User: An arginine on one of the target's helices sits between two acidic side chains of an antibody Fv. The target is a DUF222 domain-containing protein from Mycobacterium, possibly just one domain of it.

Target: MEQLLKRVEKGSQVRGSDDDRVLEELKLHRDATPEGDLRSALAWLCNAQSRITSSPTTAHSREVLLAAYEVKRILATAGGTRR

Starting Fv: VH: EVQLVESGGGLVQPGGSLRLSCAASGFTFSDYFIHWVRQAPGKGLEWVASINPERGSTYYADSVKGRFTISADTSKNTAYLQMNSLRAEDTAVYYCAREQNFSLDYWGQGTLVTVSS VL: DIQMTQSPSSLSASVGDRVTITCRASQRVLEVDGVAWYQQKPGKAPKLLIYSDTTLQSGVPSRFSGSRSGTDFTLTISSLQPEDFATYYCQQDGPSTLFTFGQGTKVEIK

A model of the two together, with the target as the first chain:
Amino acid sequence: MEQLLKRVEKGSQVRGSDDDRVLEELKLHRDATPEGDLRSALAWLCNAQSRITSSPTTAHSREVLLAAYEVKRILATAGGTRR
Amino acid sequence: EVQLVESGGGLVQPGGSLRLSCAASGFTFSDYFIHWVRQAPGKGLEWVASINPERGSTYYADSVKGRFTISADTSKNTAYLQMNSLRAEDTAVYYCAREQNFSLDYWGQGTLVTVSS
Amino acid sequence: DIQMTQSPSSLSASVGDRVTITCRASQRVLEVDGVAWYQQKPGKAPKLLIYSDTTLQSGVPSRFSGSRSGTDFTLTISSLQPEDFATYYCQQDGPSTLFTFGQGTKVEIK
Repeated sequence: MEQLLKRVEKGSQVRGSDDDRVLEELKLHRDATPEGDLRSALAWLCNAQSRITSSPTTAHSREVLLAAYEVKRILATAGGTRR
Repeated sequence: EVQLVESGGGLVQPGGSLRLSCAASGFTFSDYFIHWVRQAPGKGLEWVASINPERGSTYYADSVKGRFTISADTSKNTAYLQMNSLRAEDTAVYYCAREQNFSLDYWGQGTLVTVSS
Repeated sequence: DIQMTQSPSSLSASVGDRVTITCRASQRVLEVDGVAWYQQKPGKAPKLLIYSDTTLQSGVPSRFSGSRSGTDFTLTISSLQPEDFATYYCQQDGPSTLFTFGQGTKVEIK
């Protein structure tokens, strides 16, 4: 997940040939995630990534990063728990 | 040429309301996040609110959540900041700015909001 | 939430001096994101100088440069000109606060 999020962040600033592969990997993570805040954030990120793939605008790039940050925030909160 | 022009600033009493406008031109409005950044007299810059005009998604600083509402009318290339329940600490010059490369590349001239009794 | 601590809060310098302003982020949130630097003169809106740590905005003189070491970010003016006397702000993205600005550094004539 962490490495995939780094690729998402890089792709939002620099248009690359990796966009379709990144989206499919994100969907796999979303589909494997139980219902809850993390799955909702991953769904948001998938939707944002899909928009940048089809129409690369600076607002779409910002939305991708906002969604990626929400995923990272949730993962960091879960990793902050001792369990 | 890219332009952002703020308007609607003025003097208002605490608890009052004011609506700011940011008229944009020279770029495809829906392609860019629009931000409001304020500066209290003699103080630094503080981000206030942002909107994605295409999606209508909105984001707020904690200091203004529940009191301020950002909106956009893409047919008029204009963003708005509705400010309710105003407080003395909201006194500032309010700038609107366009985002490019995760930074604010064009700013308006600012509009002064003064909240005092 | 990212806090940006900018130093010094003010400095005095002469035309021709090399000026260095530092900004420290409390944490790095986004791997590819960077710090932006703004110049502001009294009564004027801020002007973008540098984005993504080191990239000069179009039309900005090459005497301005930026650098990064971990969470420490530096703006350098290699040879201060009369028009460079202003207040400078750093800025980085925050998770829920989209932008976080440093407190500002006022550069004054000595």

How is that arginine held?

Expert: Target Arg62 forms salt bridges with heavy Glu99 and light Asp93, while heavy Phe33 and Phe102 lie against it. Numbering is sequential along each chain, and residues not marked heavy or light belong to the target. All structures and outcomes here are computed predictions, not measurements.

User: Heavy Phe102 also touches Gln13, Ser61 and Leu65. What does Phe102 to Glu do?

Expert: Predicted binding is about unchanged, so the starting design stays. The glutamate touches only Leu65, but light Leu98 gains a backbone hydrogen bond to Arg62, which may compensate.

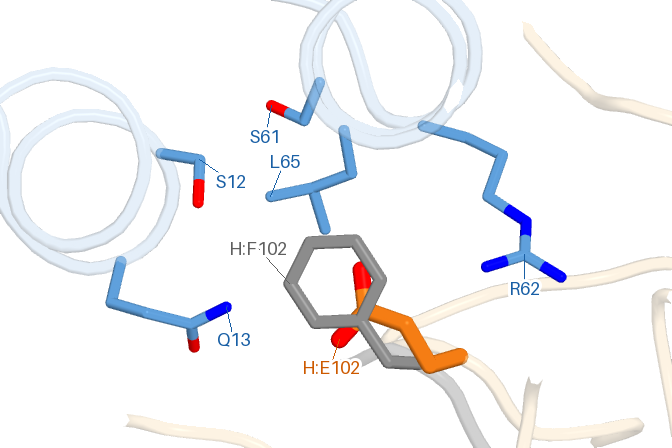
Heavy Phe102 to Glu near Arg62 and Leu65, with the old side chain gray, the new one orange and target residues blue. In every panel, a dashed line is a polar contact in that particular model; the discussion ignores those that don't recur across predictions.

User: And light Leu30 to Tyr? The leucine rests against Glu9, Leu65 and Tyr69.

Expert: This is predicted to improve binding and becomes the best design so far. The tyrosine keeps the Leu65 and Tyr69 contacts, and its ring may cover that hydrophobic patch better. Heavy Gln100 also gains a hydrogen bond to Thr58.

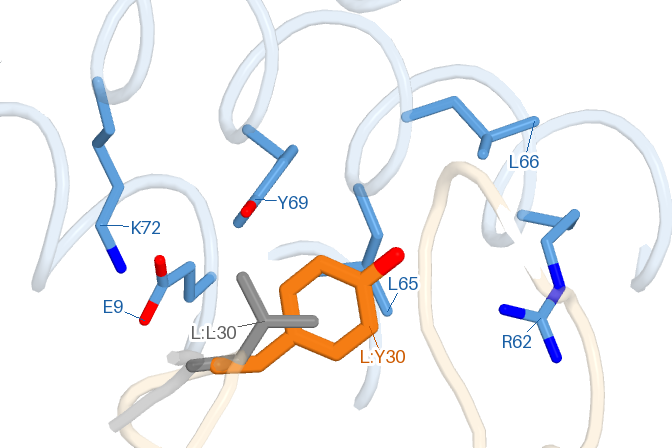
Light Leu30 to Tyr beside Leu65 and Tyr69.

User: With that tyrosine in place, what about heavy Phe102 to Glu again? The ring's neighbors are the same.

Expert: Now the predicted effect is strongly negative, with no reliable pose. The contacts don't explain the difference, but an edit's effect can depend on its background.

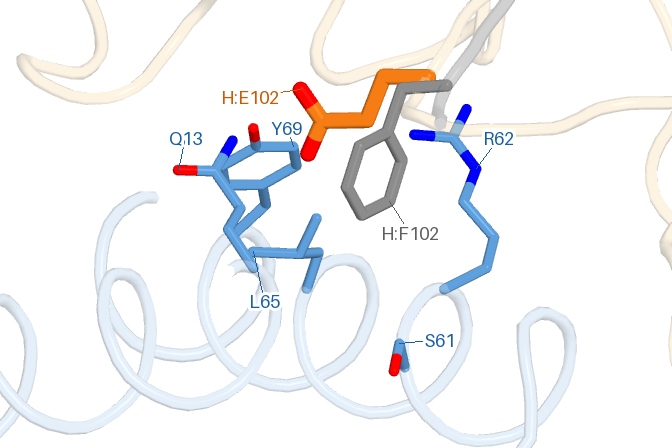
Heavy Phe102 to Glu near Gln13, Arg62 and Leu65.

User: Suppose light Val29, against Tyr69, becomes Leu, and light Phe99, grazing Arg62, becomes Trp?

Expert: That variant is expected to be a much weaker binder, and its position is uncertain. Both edits add bulk, so either could cause crowding.

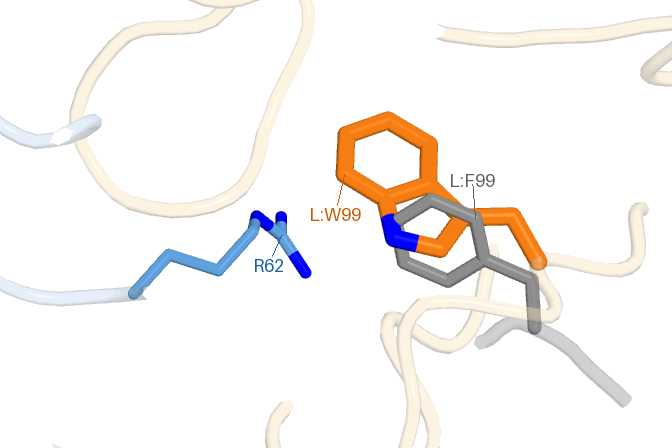
Light Phe99 to Trp near Arg62.

User: Heavy Phe33 contacts Ala59, Arg62, Glu63 and Leu66, and light Pro95 meets Tyr69. How do Phe33 to Leu and Pro95 to Thr fare?

Expert: They are predicted to impair binding severely, leaving no dependable pose. Losing the aromatic face or the proline's rigidity could be responsible.

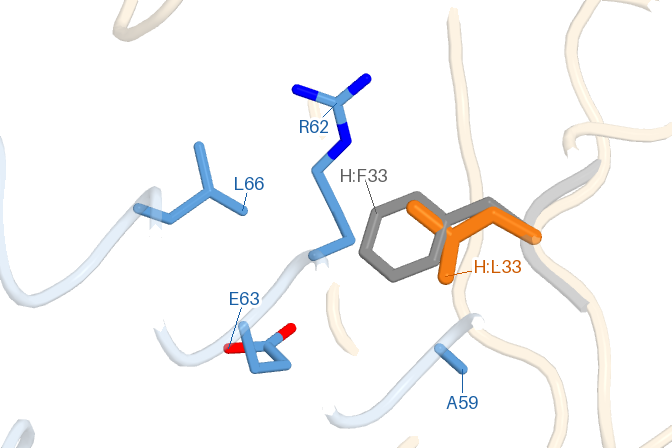
Heavy Phe33 to Leu, overlaid on the earlier pose, near Arg62 and Leu66.

User: What about light Tyr30 to Leu with light Pro95 to Asn? Both touch Tyr69, and the tyrosine also meets Leu65.

Expert: The variant is predicted to bind more weakly and has no clear placement. It undoes the earlier favorable edit, so the asparagine's share is unknown.

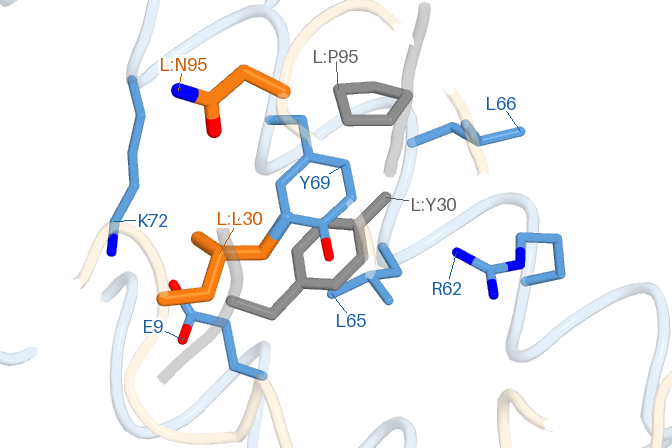
Light Tyr30 to Leu and Pro95 to Asn around Leu65 and Tyr69.

User: And heavy Phe33 to Trp alone, against Ala59, Arg62, Glu63 and Leu66?

Expert: The predicted effect is negative. No trustworthy pose emerges, but the larger ring may not fit against this helix.

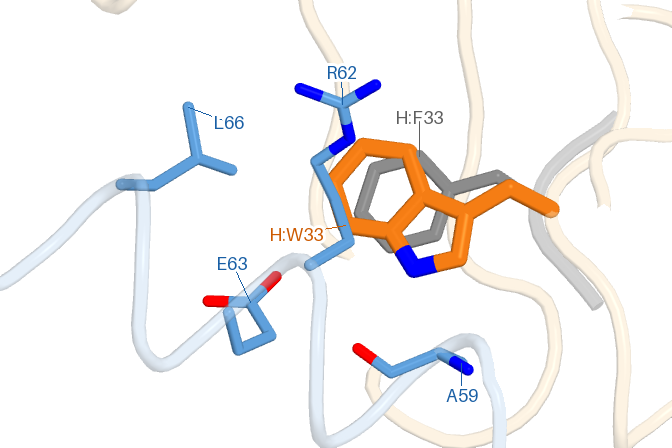
Heavy Phe33 to Trp, overlaid on the earlier pose, near Ala59 and Arg62.

User: Heavy Asp31 touches Thr57 and hydrogen-bonds to Ala59, backbone to backbone. What if it becomes Phe, while light Pro95, on Tyr69, becomes Glu?

Expert: A weaker binder is expected, with unresolved placement. Every variant replacing Pro95 does worse, but each carries another edit, so its importance is only suggested.

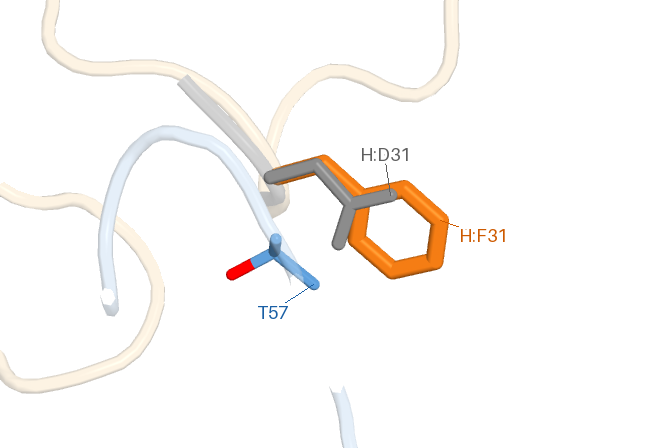
Heavy Asp31 to Phe, overlaid on the earlier pose, beside Thr57.

User: How about heavy Ser30 to Asn and heavy Asn101 to Asp? They only brush Ala59 and Thr58, respectively.

Expert: The pair is predicted to bind more tightly and is carried forward. Asn30 remains peripheral, while Asp101 makes a salt bridge with Arg15 and a backbone hydrogen bond to Thr58, as heavy Gln100 loses its own. The new charge pairing may help, though neither edit is tested alone.

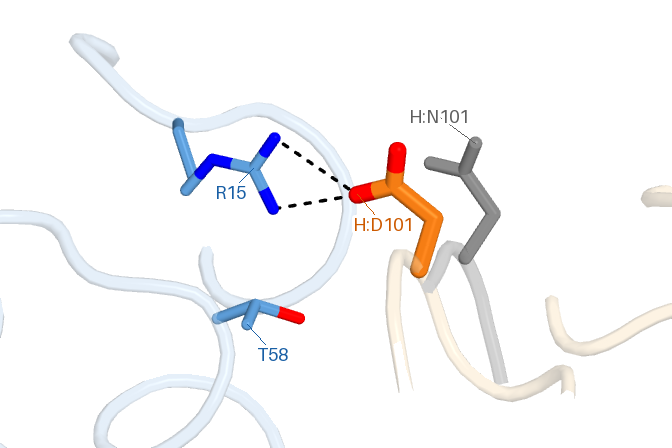
Heavy Asn101 to Asp with Arg15 and Thr58.

User: What does heavy Phe33 to Trp do on this background, where the ring meets Ala59, Arg62 and Leu66?

Expert: It is predicted to impair binding greatly, again without a credible pose. Two setbacks for this single edit suggest limited room.

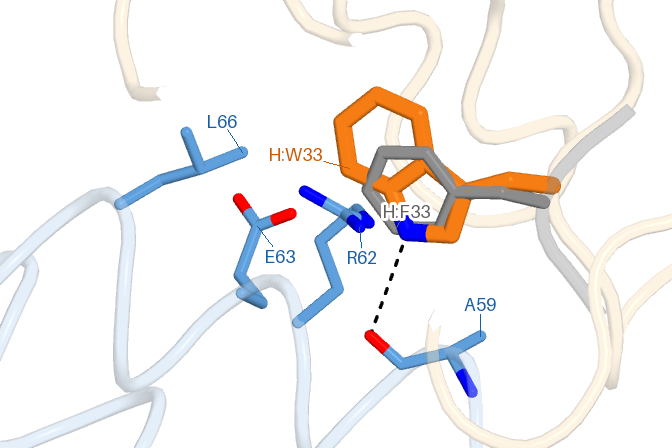
Heavy Phe33 to Trp near Ala59, Arg62 and Leu66.

User: Heavy Arg55 touches Trp44, hydrogen-bonds to Asn47, salt-bridges Glu63 and sits close to Arg51. Light Ser96 has no consistent contact. What about Arg55 to Leu with Ser96 to Pro?

Expert: The predicted effect is positive, making this the best design so far. Leu55 nestles against Arg51 and Glu63, and Pro96 just reaches Tyr69. Removing repulsion from Arg51 may outweigh the lost salt bridge, or the proline may steady its loop.

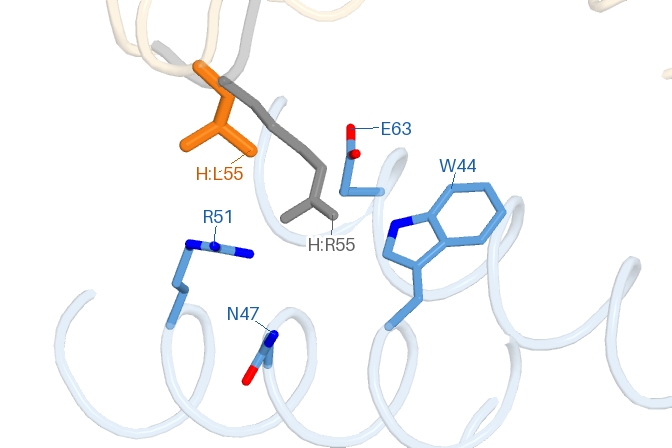
Heavy Arg55 to Leu among Trp44, Asn47, Arg51 and Glu63.

User: What if heavy Glu99, paired with Arg62, becomes Arg, and light Tyr30, against Glu9, Leu65 and Tyr69, becomes Lys?

Expert: The variant is predicted to bind far more weakly, with no settled pose. Arg99 would face a like charge, and Lys30 gives up an aromatic ring; either could matter.

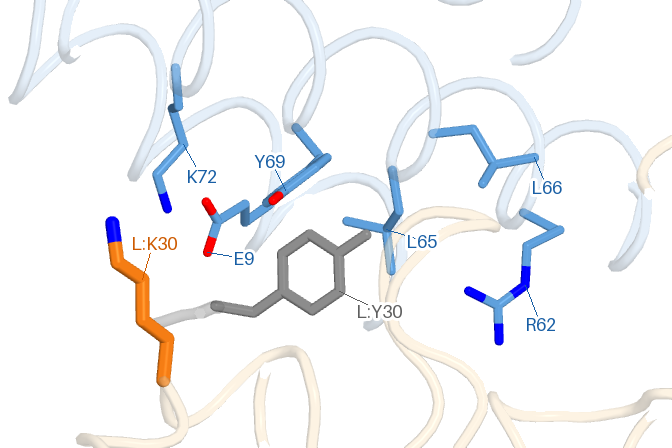
Light Tyr30 to Lys, overlaid on the earlier pose, near Leu65 and Tyr69.

User: And light Glu31 to Asp? The glutamate touches Lys6 and has a backbone hydrogen bond with Glu9.

Expert: The predicted effect is neutral, and Glu31 stays. Aspartate keeps the hydrogen bond but loses Lys6, suggesting that contact matters little.

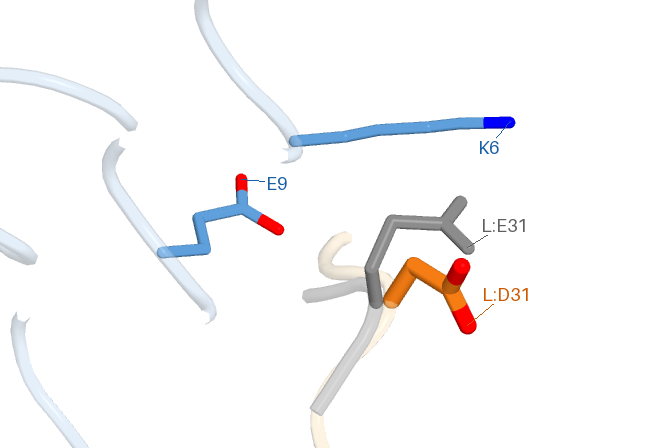
Light Glu31 to Asp with Lys6 and Glu9.

User: Heavy Tyr32 lies on Thr58, and heavy Tyr59 touches Leu66 and hydrogen-bonds to Glu63. What follows from Tyr32 to Thr plus Tyr59 to Phe?

Expert: A much weaker binder is expected. Thr32 leaves Thr58 and scarcely reaches Ala59, and heavy Asp101 loses its bond to Thr58. Phe59 keeps Leu66 but lacks the hydroxyl for Glu63. Any of these losses could contribute.

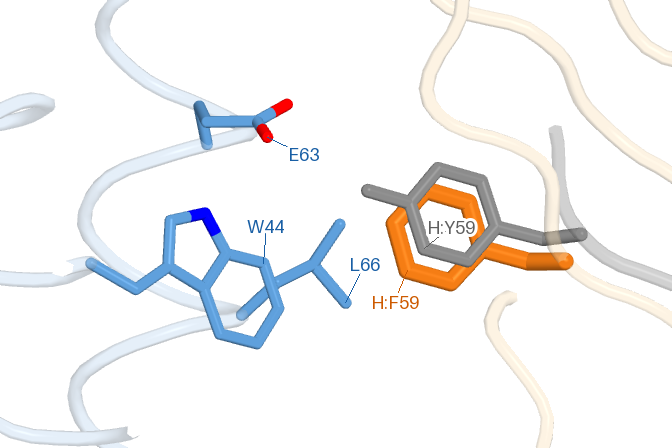
Heavy Tyr59 to Phe near Glu63 and Leu66.

User: How do heavy Glu99 to Asp and heavy Phe102 to Tyr fare? The first salt-bridges Arg62; the second touches Gln13, Ser61, Arg62 and Leu65.

Expert: The predicted effect is strongly negative, and the pose is uncertain. The shorter acid may not reach Arg62, or the added hydroxyl may be hard to accommodate.

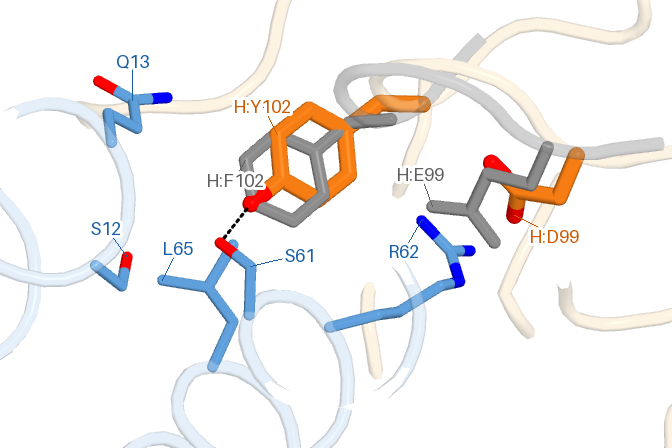
Heavy Glu99 to Asp and Phe102 to Tyr around Arg62 and Leu65.

User: What about heavy Leu55 to Glu, against Arg51 and Glu63, with heavy Tyr59 to Asn, at Glu63 and Leu66?

Expert: This is predicted to impair binding sharply. Glu55 gains a salt bridge with Arg51 but also lies against acidic Glu63, while Asn59 loses its Glu63 bond and nearly leaves Leu66. These costs plausibly outweigh the new bridge.

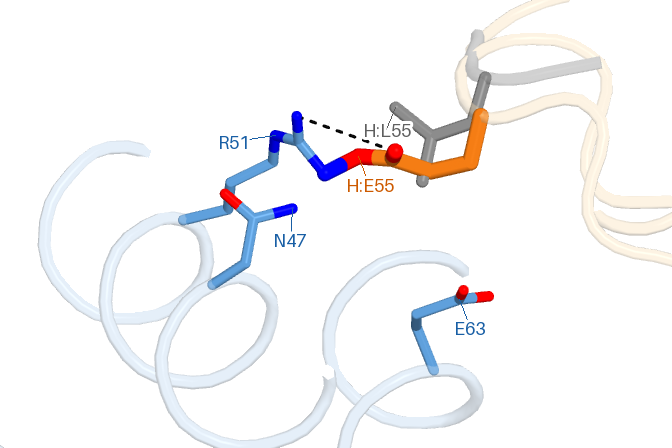
Heavy Leu55 to Glu near Arg51 and Glu63.

User: And heavy Tyr32 to His, where the tyrosine meets Thr58?

Expert: It is expected to be a stronger binder and is kept. Histidine preserves that contact, heavy Gln100 joins it on Thr58, and light Val32 regains Lys10. The smaller ring may let neighboring loops settle closer.

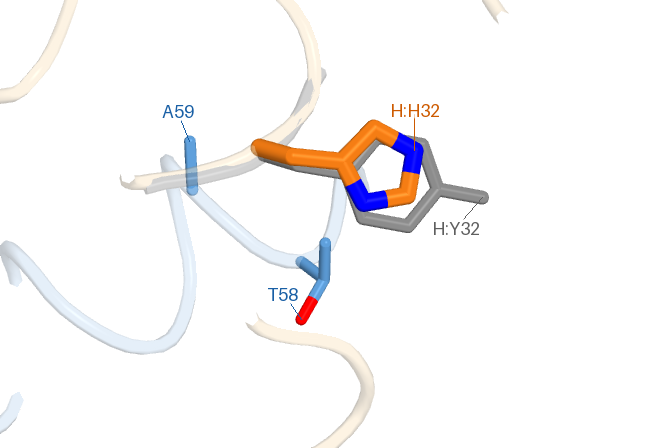
Heavy Tyr32 to His beside Thr58 and Ala59.

User: What of heavy Leu55 to Phe, at Arg51 and Glu63, with light Val32 to Pro? The valine touches Glu9, Lys10 and Gln13, with a backbone hydrogen bond to Gln13.

Expert: The variant is predicted to bind more weakly. Phe55 adds contacts with Ala48 and His60, but heavy Glu54 loses its hydrogen bond to His60. Pro32, lacking a backbone NH, only skims Gln13. Either edit could be responsible.

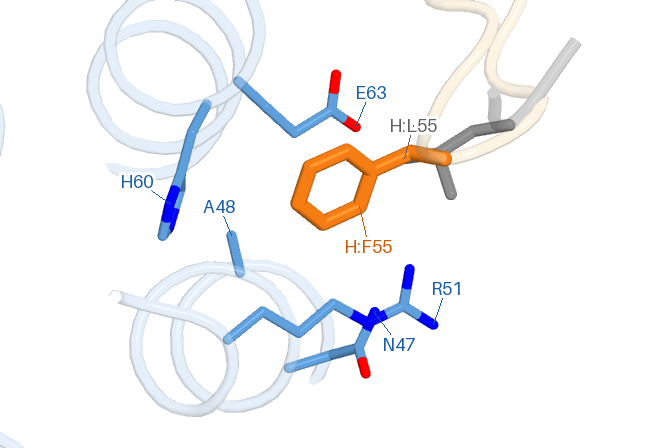
Heavy Leu55 to Phe among Ala48, Arg51, His60 and Glu63.

User: Which design comes out best overall?

Expert: The one carrying heavy Ser30 to Asn, Tyr32 to His, Arg55 to Leu and Asn101 to Asp, plus light Leu30 to Tyr and Ser96 to Pro. It is predicted to bind far more tightly than the start, with moderate confidence in the interface.

Its sequence: VH: EVQLVESGGGLVQPGGSLRLSCAASGFTFNDHFIHWVRQAPGKGLEWVASINPELGSTYYADSVKGRFTISADTSKNTAYLQMNSLRAEDTAVYYCAREQDFSLDYWGQGTLVTVSS VL: DIQMTQSPSSLSASVGDRVTITCRASQRVYEVDGVAWYQQKPGKAPKLLIYSDTTLQSGVPSRFSGSRSGTDFTLTISSLQPEDFATYYCQQDGPPTLFTFGQGTKVEIK

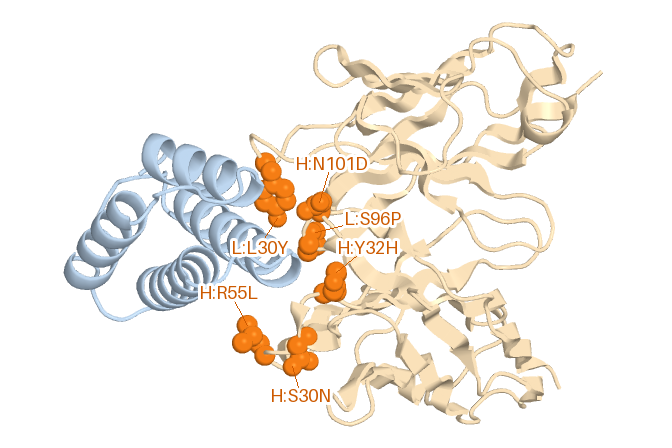
The final complex, target pale blue and binder pale orange, with changed side chains as orange spheres.

User: So what does this target want?

Expert: The predictions favor acids at heavy Glu99 and light Asp93 for Arg62, flanked by phenylalanines at heavy 33 and 102. The Leu65, Leu66 and Tyr69 patch suits rings and nonpolar side chains: light Val29, Tyr30, Pro95 and Leu98, and heavy Tyr59.

Around Thr58, they favor heavy His32 and the backbone bond from heavy Asp101, whose Arg15 salt bridge is absent from the final model. Uncharged heavy Leu55 fits between Arg51 and Glu63, and light Val32 holds Gln13.

They argue most directly against tryptophan at heavy 33 and, once light Tyr30 is present, glutamate at heavy 102. Paired edits also counsel against replacing heavy Glu99, heavy Tyr59 or light Pro95, though none is isolated.